Target, the Veg protein from Clostridia: MICKSDIANLKTDIFEKVGQKIIIKGSLGRSKAFTKEATIEKAYPNIFVVRYEENNSNVTYSYTDVLTRTVEVEVFDGTSYSPLIPPPVESKRKKHILNSSVNTQMNTVVV

Starting design, a 92-residue minibinder: QVEGMTFREILLVAELYARRMEEWRRRGNVEEQARREVELLDEEDIRFMEEVREAFARLLRRTGLDRSRRYRRIARLARDYVRVNRREMRRQ

In silico complex, binder last:
């Protein structure tokens, strides 16, 4: 269950981790998934900005995208990547990885 | 205000809001989705959303991009998204 303290903790975590390397995993819809290496570039009250390493393009995510597991974020600690939020208890529930919030941001901002 | 945001960052955020509104309308449960969303937000979040939407609208007018059908659609959807989230926040 997600509550306001969870999002406040996540915001604090991400604000403190600006500049760190991450891996972002999510869905493109139609049973497609992506995995991208990125850096947390900036954090704002409702969203944060990442820069994908492969093409230096910026993409935005909301903190709720992370908490709902619409995207999964792993943070590099200098040795290995570990999940930003605890992984779910092993279950069969299927997250709606929101097709709309992730997939279209890349199309308009690469320059 | 949305201090330090570039035009591109403002556009990225406006597009995110527009995409969410499109999705919520496609599902046909906009008010329910907004209610769930605002349970996780505070006033600072909503003010940020409002400020970005306002900044986006000003930027479109200043640059003449408000003539573009694409940018007008993004602006409308982002406005509606922010509006419904503000409305649901007030109902808490």
């Amino acid at each position: 269950m997600i509550c306001k303290s969870d999002i406040a903790n996540l915001k604090t975590d991400i604000f403190e981790k600006v500049g760190q390397k991450i891996i972002i995993k999510g869905s493109l819809g139609r049973s497609k998934a992506f995995t991208k290496e990125a850096t947390i570039e900036k954090a704002y009250p409702n969203i944060f900005v990442v820069r994908y390493e492969e093409n230096n393009s910026n993409v935005t995510y909301s903190y709720t995208d992370v908490l709902t597991r619409t995207v999964e974020v792993e943070v590099f600690d200098g040795t290995s990547y570990s999940p930003l939020i605890p992984p779910p208890v092993e279950s069969k529930r299927k997250k709606h990885i929101l097709n709309s919030s992730v997939n279209t941001q890349m199309n308009t901002v690469v320059v | 205000q949305v201090e330090g945001m570039t035009f591109r960052e403002i556009l990225l955020v406006a597009e995110l809001y527009a995409r969410r509104m499109e999705e919520w309308r496609r599902r046909g449960n906009v008010e329910e989705q907004a209610r769930r969303e605002v349970e996780l937000l505070d006033e600072e979040d909503i003010r940020f959303m409002e400020e970005v939407r306002e900044a986006f609208a000003r930027l479109l007018r200043r640059t003449g991009l408000d003539r573009s059908r694409r940018y007008r659609r993004i602006a409308r959807l982002a406005r509606d998204y922010v509006r419904v989230n503000r409305r649901e926040m007030r109902r808490q």

The site on the target spans strand residues from E41 to V49 and from N56 to S62, including the loop residues P45 and N46. Beside them lie I2 and C3 in a loop and the helical residues K4, I7, K11, T64 and D65. Every structure and outcome here is a computed prediction, and none comes from an assay.

## Mutant 1: E9Q

E9, in the binder's first helix, forms a salt bridge with target K42 and a hydrogen bond with target Y44. What does the neutral substitution E9Q do?

Result: The mutant scores below the starting design. Q9 keeps the Y44 bond but loses K42, and the binder shifts. The charge probably helps position this version of the helix.

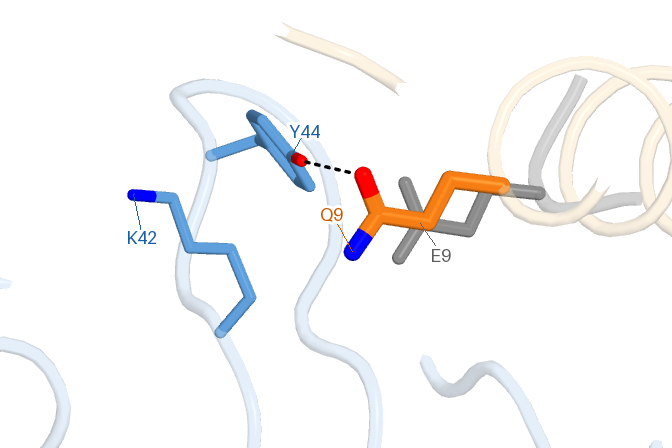
E9Q beside target K42 and Y44, with the old side chain gray, the new one orange and the target's residues blue. Each close-up shows one of several predicted models, with close polar atoms joined by dashes; only those that persist from model to model count as bonds in the text.

## Mutant 2: R20E and E37A

Binder R20, in helix 1, hydrogen-bonds to target S62 and pairs with target D65, while E37 in helix 2 only grazes target T64. How do R20E and E37A fare together?

Result: The modelled interface deteriorates. Neither new residue holds a contact, and the binder moves, loosening against target P45 and I47. An acid facing D65 is a plausible cause, though the two mutations cannot be separated.

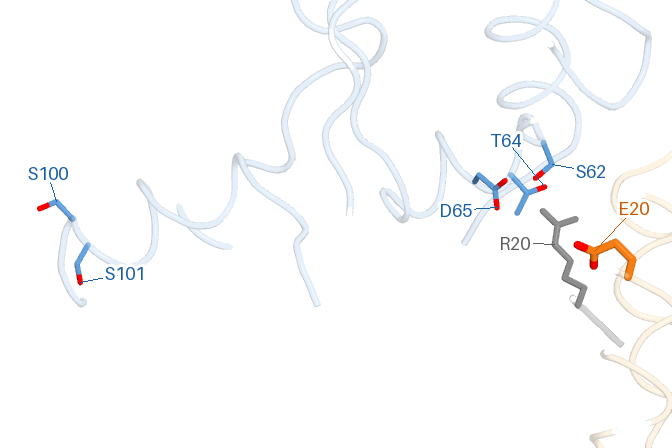
R20E with target S62, T64 and D65.

## Mutant 3: D45E

D45, in the binder's third helix, makes a salt bridge with target K11. What happens when D45E lengthens the side chain but keeps its charge?

Result: It underperforms in silico, and its placement on the target is uncertain. No contacts can be trusted to explain this, but a negative charge alone does not appear to be enough here.

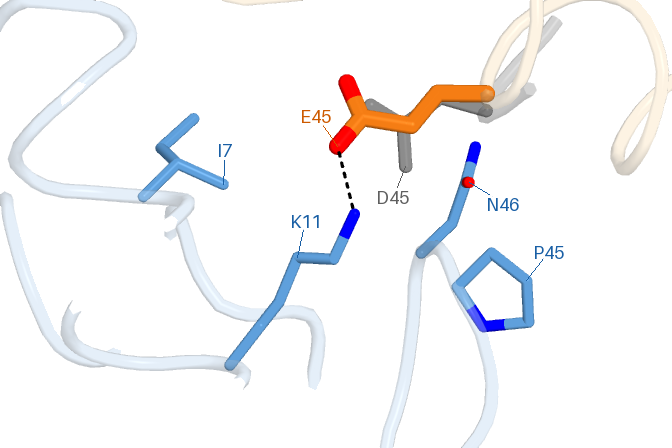
D45E near target I7, K11, P45 and N46.

## Mutant 4: Y17L

Binder Y17, in helix 1, hydrogen-bonds to N46 in the target's loop. What follows when Y17L puts an aliphatic side chain there?

Result: A predicted loss. L17 makes no lasting contact, and the binder shifts, with L12 leaving target T60 and F48 leaving target N46, although binder D45 now rests against N46. Tyrosine's reach and hydroxyl group likely help hold the loop.

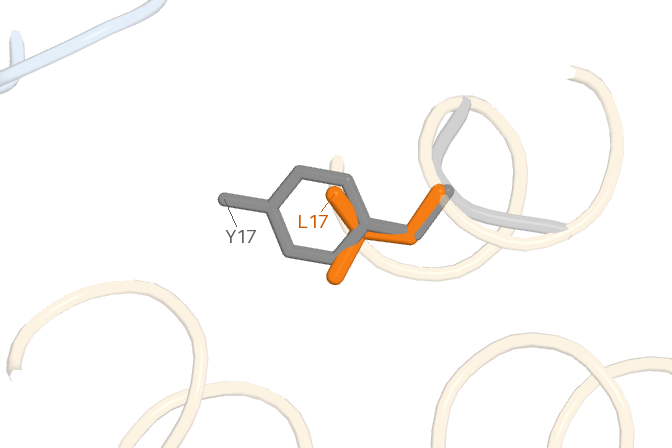
Y17L with the old binder overlaid on the new pose, and no target residue near enough to draw.

## Mutant 5: L40Y

L40, in binder helix 2, nestles against target I2, C3, I7 and T64. How does the larger aromatic side chain of L40Y compare?

Result: It scores about level with the starting design and is not kept. Y40 gives up C3 but reaches target L67 and T68, and in the shifted complex binder D42 pairs with target K11. The gains and losses seem to cancel.

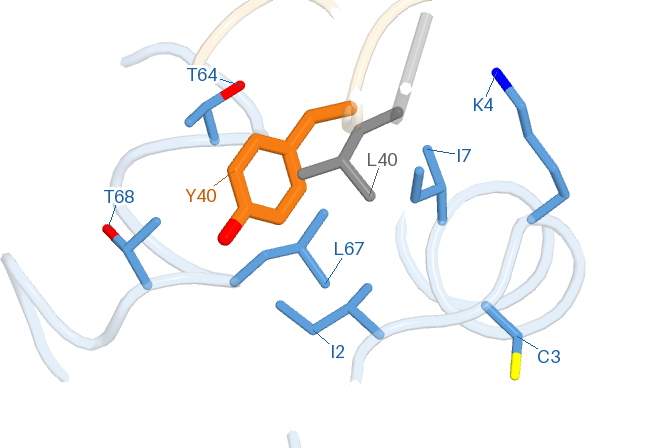
L40Y among target I2, C3, I7, T64, L67 and T68.

## Mutant 6: R19Q

Binder R19, in helix 1, touches and hydrogen-bonds to T104, near the target's C-terminus. What is the effect of R19Q?

Result: The prediction is essentially unchanged, and R19 stays. Q19 has no persistent partner, which suggests that the T104 contact contributes little.

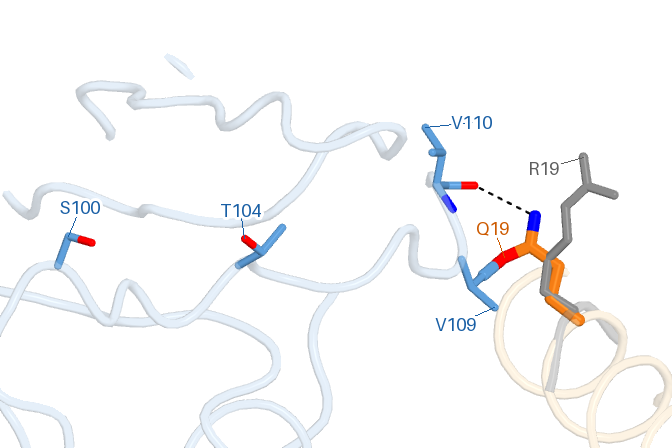
R19Q near target S100, T104, V109 and V110.

## Mutant 7: D45N

D45N keeps the shape of the binder aspartate that pairs with target K11 but removes its charge. How does that compare?

Result: The mutant scores below the starting design, with no reliable binding arrangement. Asparagine cannot form the salt bridge, but without a dependable structure the cause remains open.

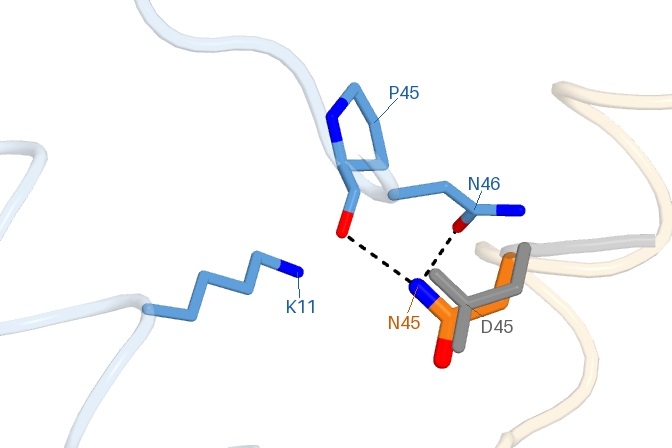
D45N with target K11, P45 and N46.

## Mutant 8: Y17H

Y17H replaces the binder tyrosine that bonds to target N46 with a smaller polar ring. What does the interface make of it?

Result: It underperforms the starting design in silico. H17 only brushes N46, and the binder shifts. Like leucine, histidine is probably too short to reproduce tyrosine's hydrogen bond.

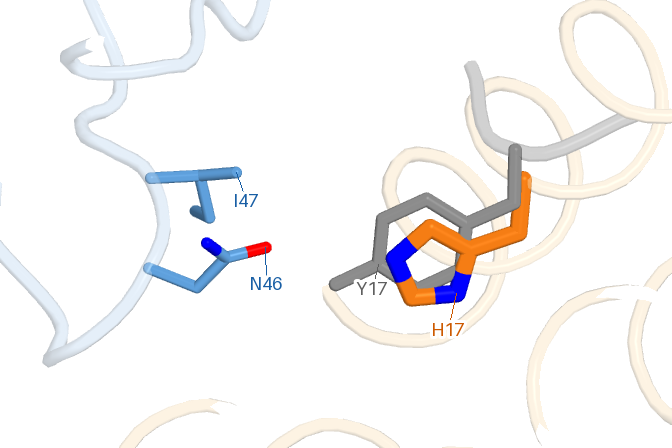
Y17H beside target N46 and I47.

## Mutant 9: V13I

Binder V13, in helix 1, lies against I47 on a target strand. What does the extra carbon of V13I bring?

Result: The modelled interface deteriorates. I13 still meets I47, but the binder moves and its Y17 loses the bond to target N46, even as its D45 gains contact there. The space may suit nothing larger than valine.

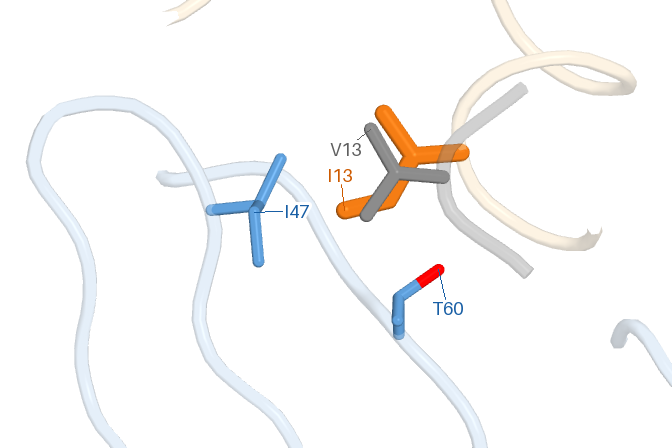
V13I with target I47 and T60.

## Mutant 10: D45S

D45S puts a small, neutral hydroxyl side chain in place of the binder's salt bridge to target K11. Where does this mutant land?

Result: There is no clear predicted change, and D45 is retained. S45 hydrogen-bonds to target K11 and the backbone of target P45, and touches N46. The binder shifts so that its D42 and E44 pair with K11. These neighbours may compensate for the missing charge, although nothing shows why asparagine is not similarly rescued.

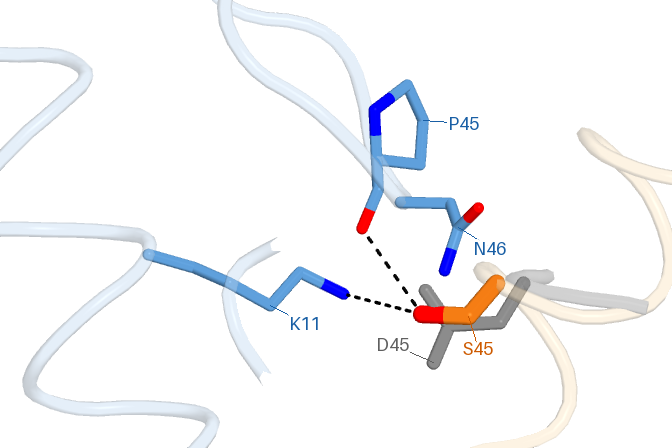
D45S beside target K11, P45 and N46.

## Mutant 11: R20K

R20K keeps the positive charge of the binder arginine that engages target S62 and D65, on a slimmer side chain. How does it fare?

Result: A large predicted gain makes this the best design so far, and R20K is carried forward. K20 keeps both interactions, while binder E37 gains a hydrogen bond to target T64 and binder D45 gains one to target N46. Lysine may let the neighbouring helices settle better, though its own contacts do not explain so large a change.

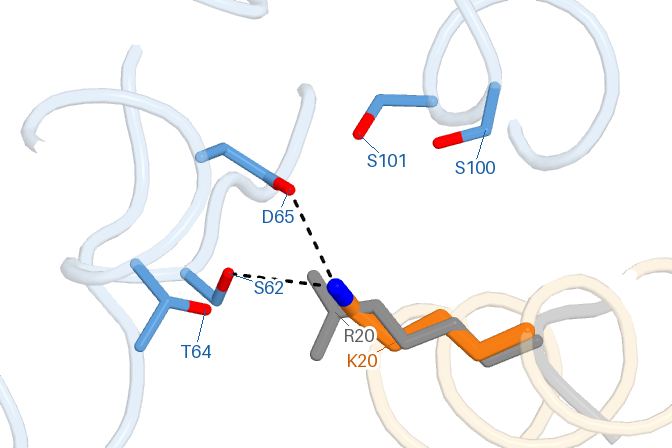
R20K with target S62, T64 and D65.

## Mutant 12: L12S and V13T

In binder helix 1, L12 rests on target N58 and T60, and V13 on target I47. What happens when L12S and V13T give both positions a hydroxyl group?

Result: The pair outperforms the R20K design in silico, and both mutations join the best design so far. S12 hydrogen-bonds to T60, while T13, about the size of valine, stays against I47. Small polar residues plausibly suit this polar strand, but neither mutation can be credited alone.

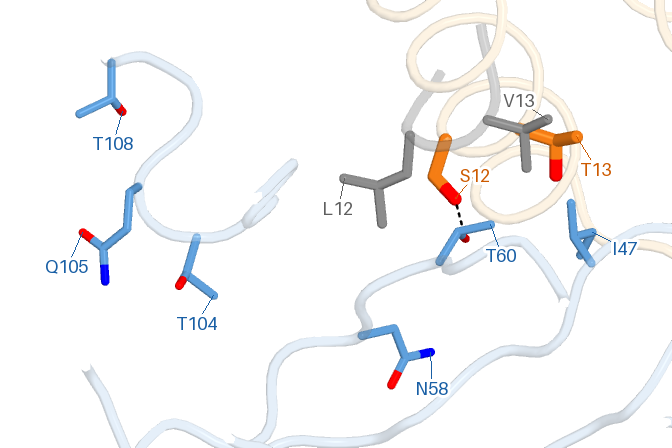
L12S and V13T with target I47, N58 and T60.

## Mutant 13: L40F and F48I

Binder L40 now contacts target I2, C3 and T64, while F48 in helix 3 covers target Y44, P45, N46 and I47. How do L40F and F48I do together?

Result: The mutant scores below the best design so far. F40 trades T64 for target L67 and T68, and I48 reaches only N46. The binder shifts, drawing T13 and Y17 off target I47 as M5 moves onto it. Since an aromatic residue was tolerated at 40, the lost ring at 48 is the likelier cause, though it is not tested alone.

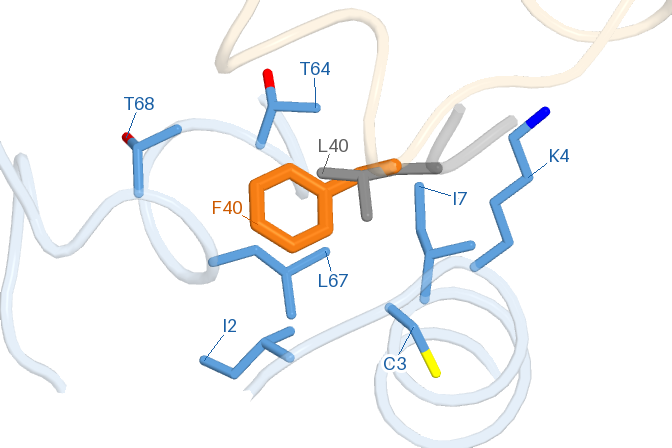
L40F among target I2, C3, I7, T64, L67 and T68.

## Mutant 14: M49S

Binder M49, in helix 3, leans on target N46. What does shortening it with M49S do?

Result: A predicted loss. S49 holds no contact, binder Y17 lets go of target N46 and I47, and binder F48 leaves target Y44. A new bond from binder R19 to the backbone of target T60 does not make up for this. Methionine seems to support the whole cluster around the loop.

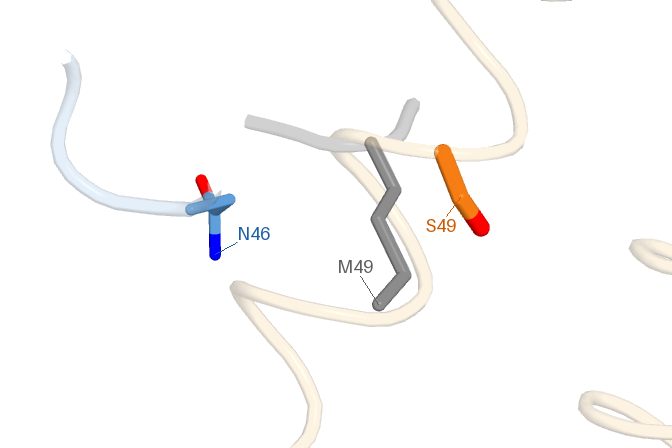
M49S beside target N46.

## Mutant 15: R36W

R36, in binder helix 2, has no regular partner on the target. What comes of placing a large aromatic group there with R36W?

Result: The mutant scores about even with the best design so far and is set aside. W36 finds no partner either, and neighbouring E37 loses touch with target T64. The position appears peripheral, and the E37 contact dispensable.

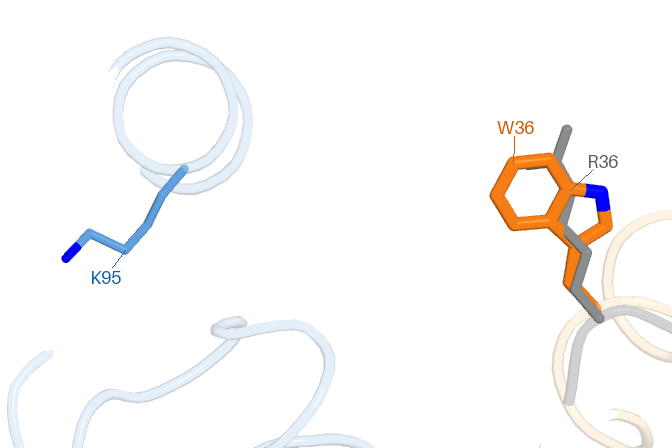
R36W near target K95.

## Mutant 16: L16H

Binder L16, in helix 1, lies along target T60, Y61 and S62. How does the polar ring of L16H compare?

Result: The modelled interface improves, and L16H is carried into the best design so far. H16 still lies against T60 and Y61 and hydrogen-bonds to the T60 backbone and to S62, which binder K20 releases. Binder S12 gains a bond to the backbone of target N58, and binder E9 touches target V49, though it also nears the like-charged E41. Histidine probably helps by satisfying polar groups that leucine could only cover.

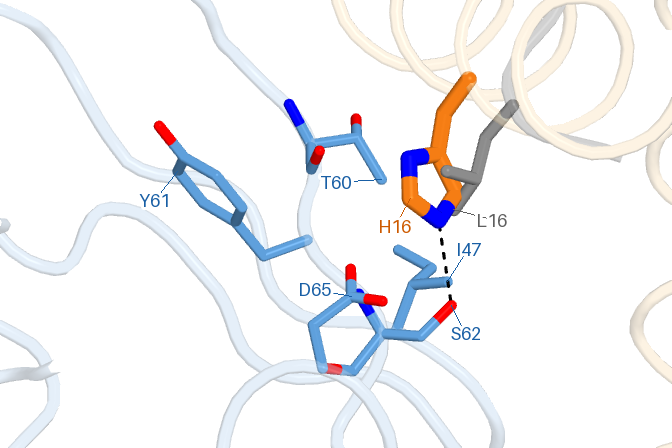
L16H with target I47, T60, Y61, S62 and D65.

## Mutant 17: D45L and F48L

Binder D45 pairs with target K11 and bonds to target N46, while binder F48 spans target Y44 to I47. What is the effect of two leucines, D45L and F48L?

Result: The mutant scores far below the best design so far. L45 touches target I7 and N46 without polar bonds, and L48 keeps only P45 and N46. The binder shifts, and its S12 loses the bonds to the target backbone at N58 and T60, despite new contacts near the binder's N-terminus, including an E9 salt bridge to target K42. Losing a polar anchor and a broad ring together likely unseats helix 3, but their shares are unknown.

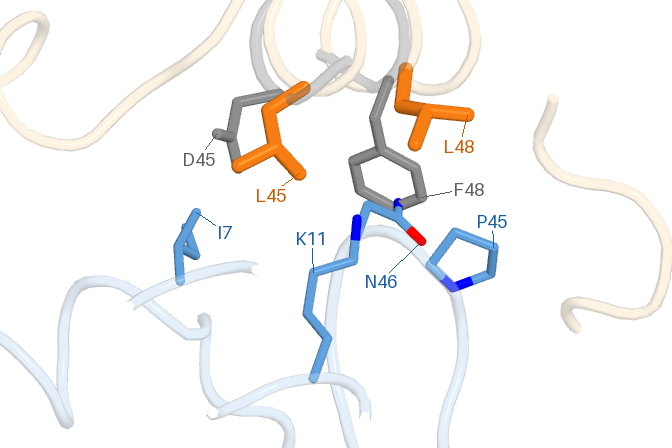
D45L and F48L near target I7, K11, P45 and N46, with the old binder overlaid on the new pose.

## The final design

The best design overall is mutant 16, which carries L12S, V13T, L16H and R20K. It scores far above the start, with a confidently predicted interface.

Final sequence: QVEGMTFREILSTAEHYARKMEEWRRRGNVEEQARREVELLDEEDIRFMEEVREAFARLLRRTGLDRSRRYRRIARLARDYVRVNRREMRRQ

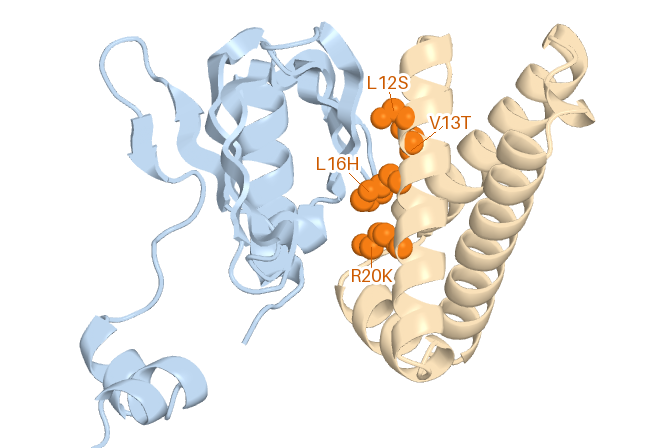
The final complex, with the target pale blue, the binder pale orange and the side chains that differ from the start as orange spheres.

## What the target wants

Along the target strand from N58 to S62, the predictions favor compact hydrogen-bonding side chains: serine at binder position 12 and threonine at 13, tested only as a pair, and histidine at 16. Opposite target D65 they favor a positive charge at 20, with lysine well ahead of arginine.

Around the target's Y44 to I47 segment, they favor large side chains: tyrosine at binder position 17, phenylalanine at 48 and methionine at 49. Binder position 45 suits aspartate, with serine tolerated, facing target K11 and N46. Leucine at 40 covers the patch around target I2 and I7, and tyrosine adds no predicted benefit. Glutamate is preferred to glutamine at 9, although its K42 salt bridge is absent from the final model. Positions 19 and 36 appear to matter little.

The predictions argue against isoleucine at 13, shorter residues at 17 or 49, and glutamate or asparagine at 45. On the evidence of double mutants only, they also disfavor an acid at 20, leucine at 45 and an aliphatic replacement for the ring at 48.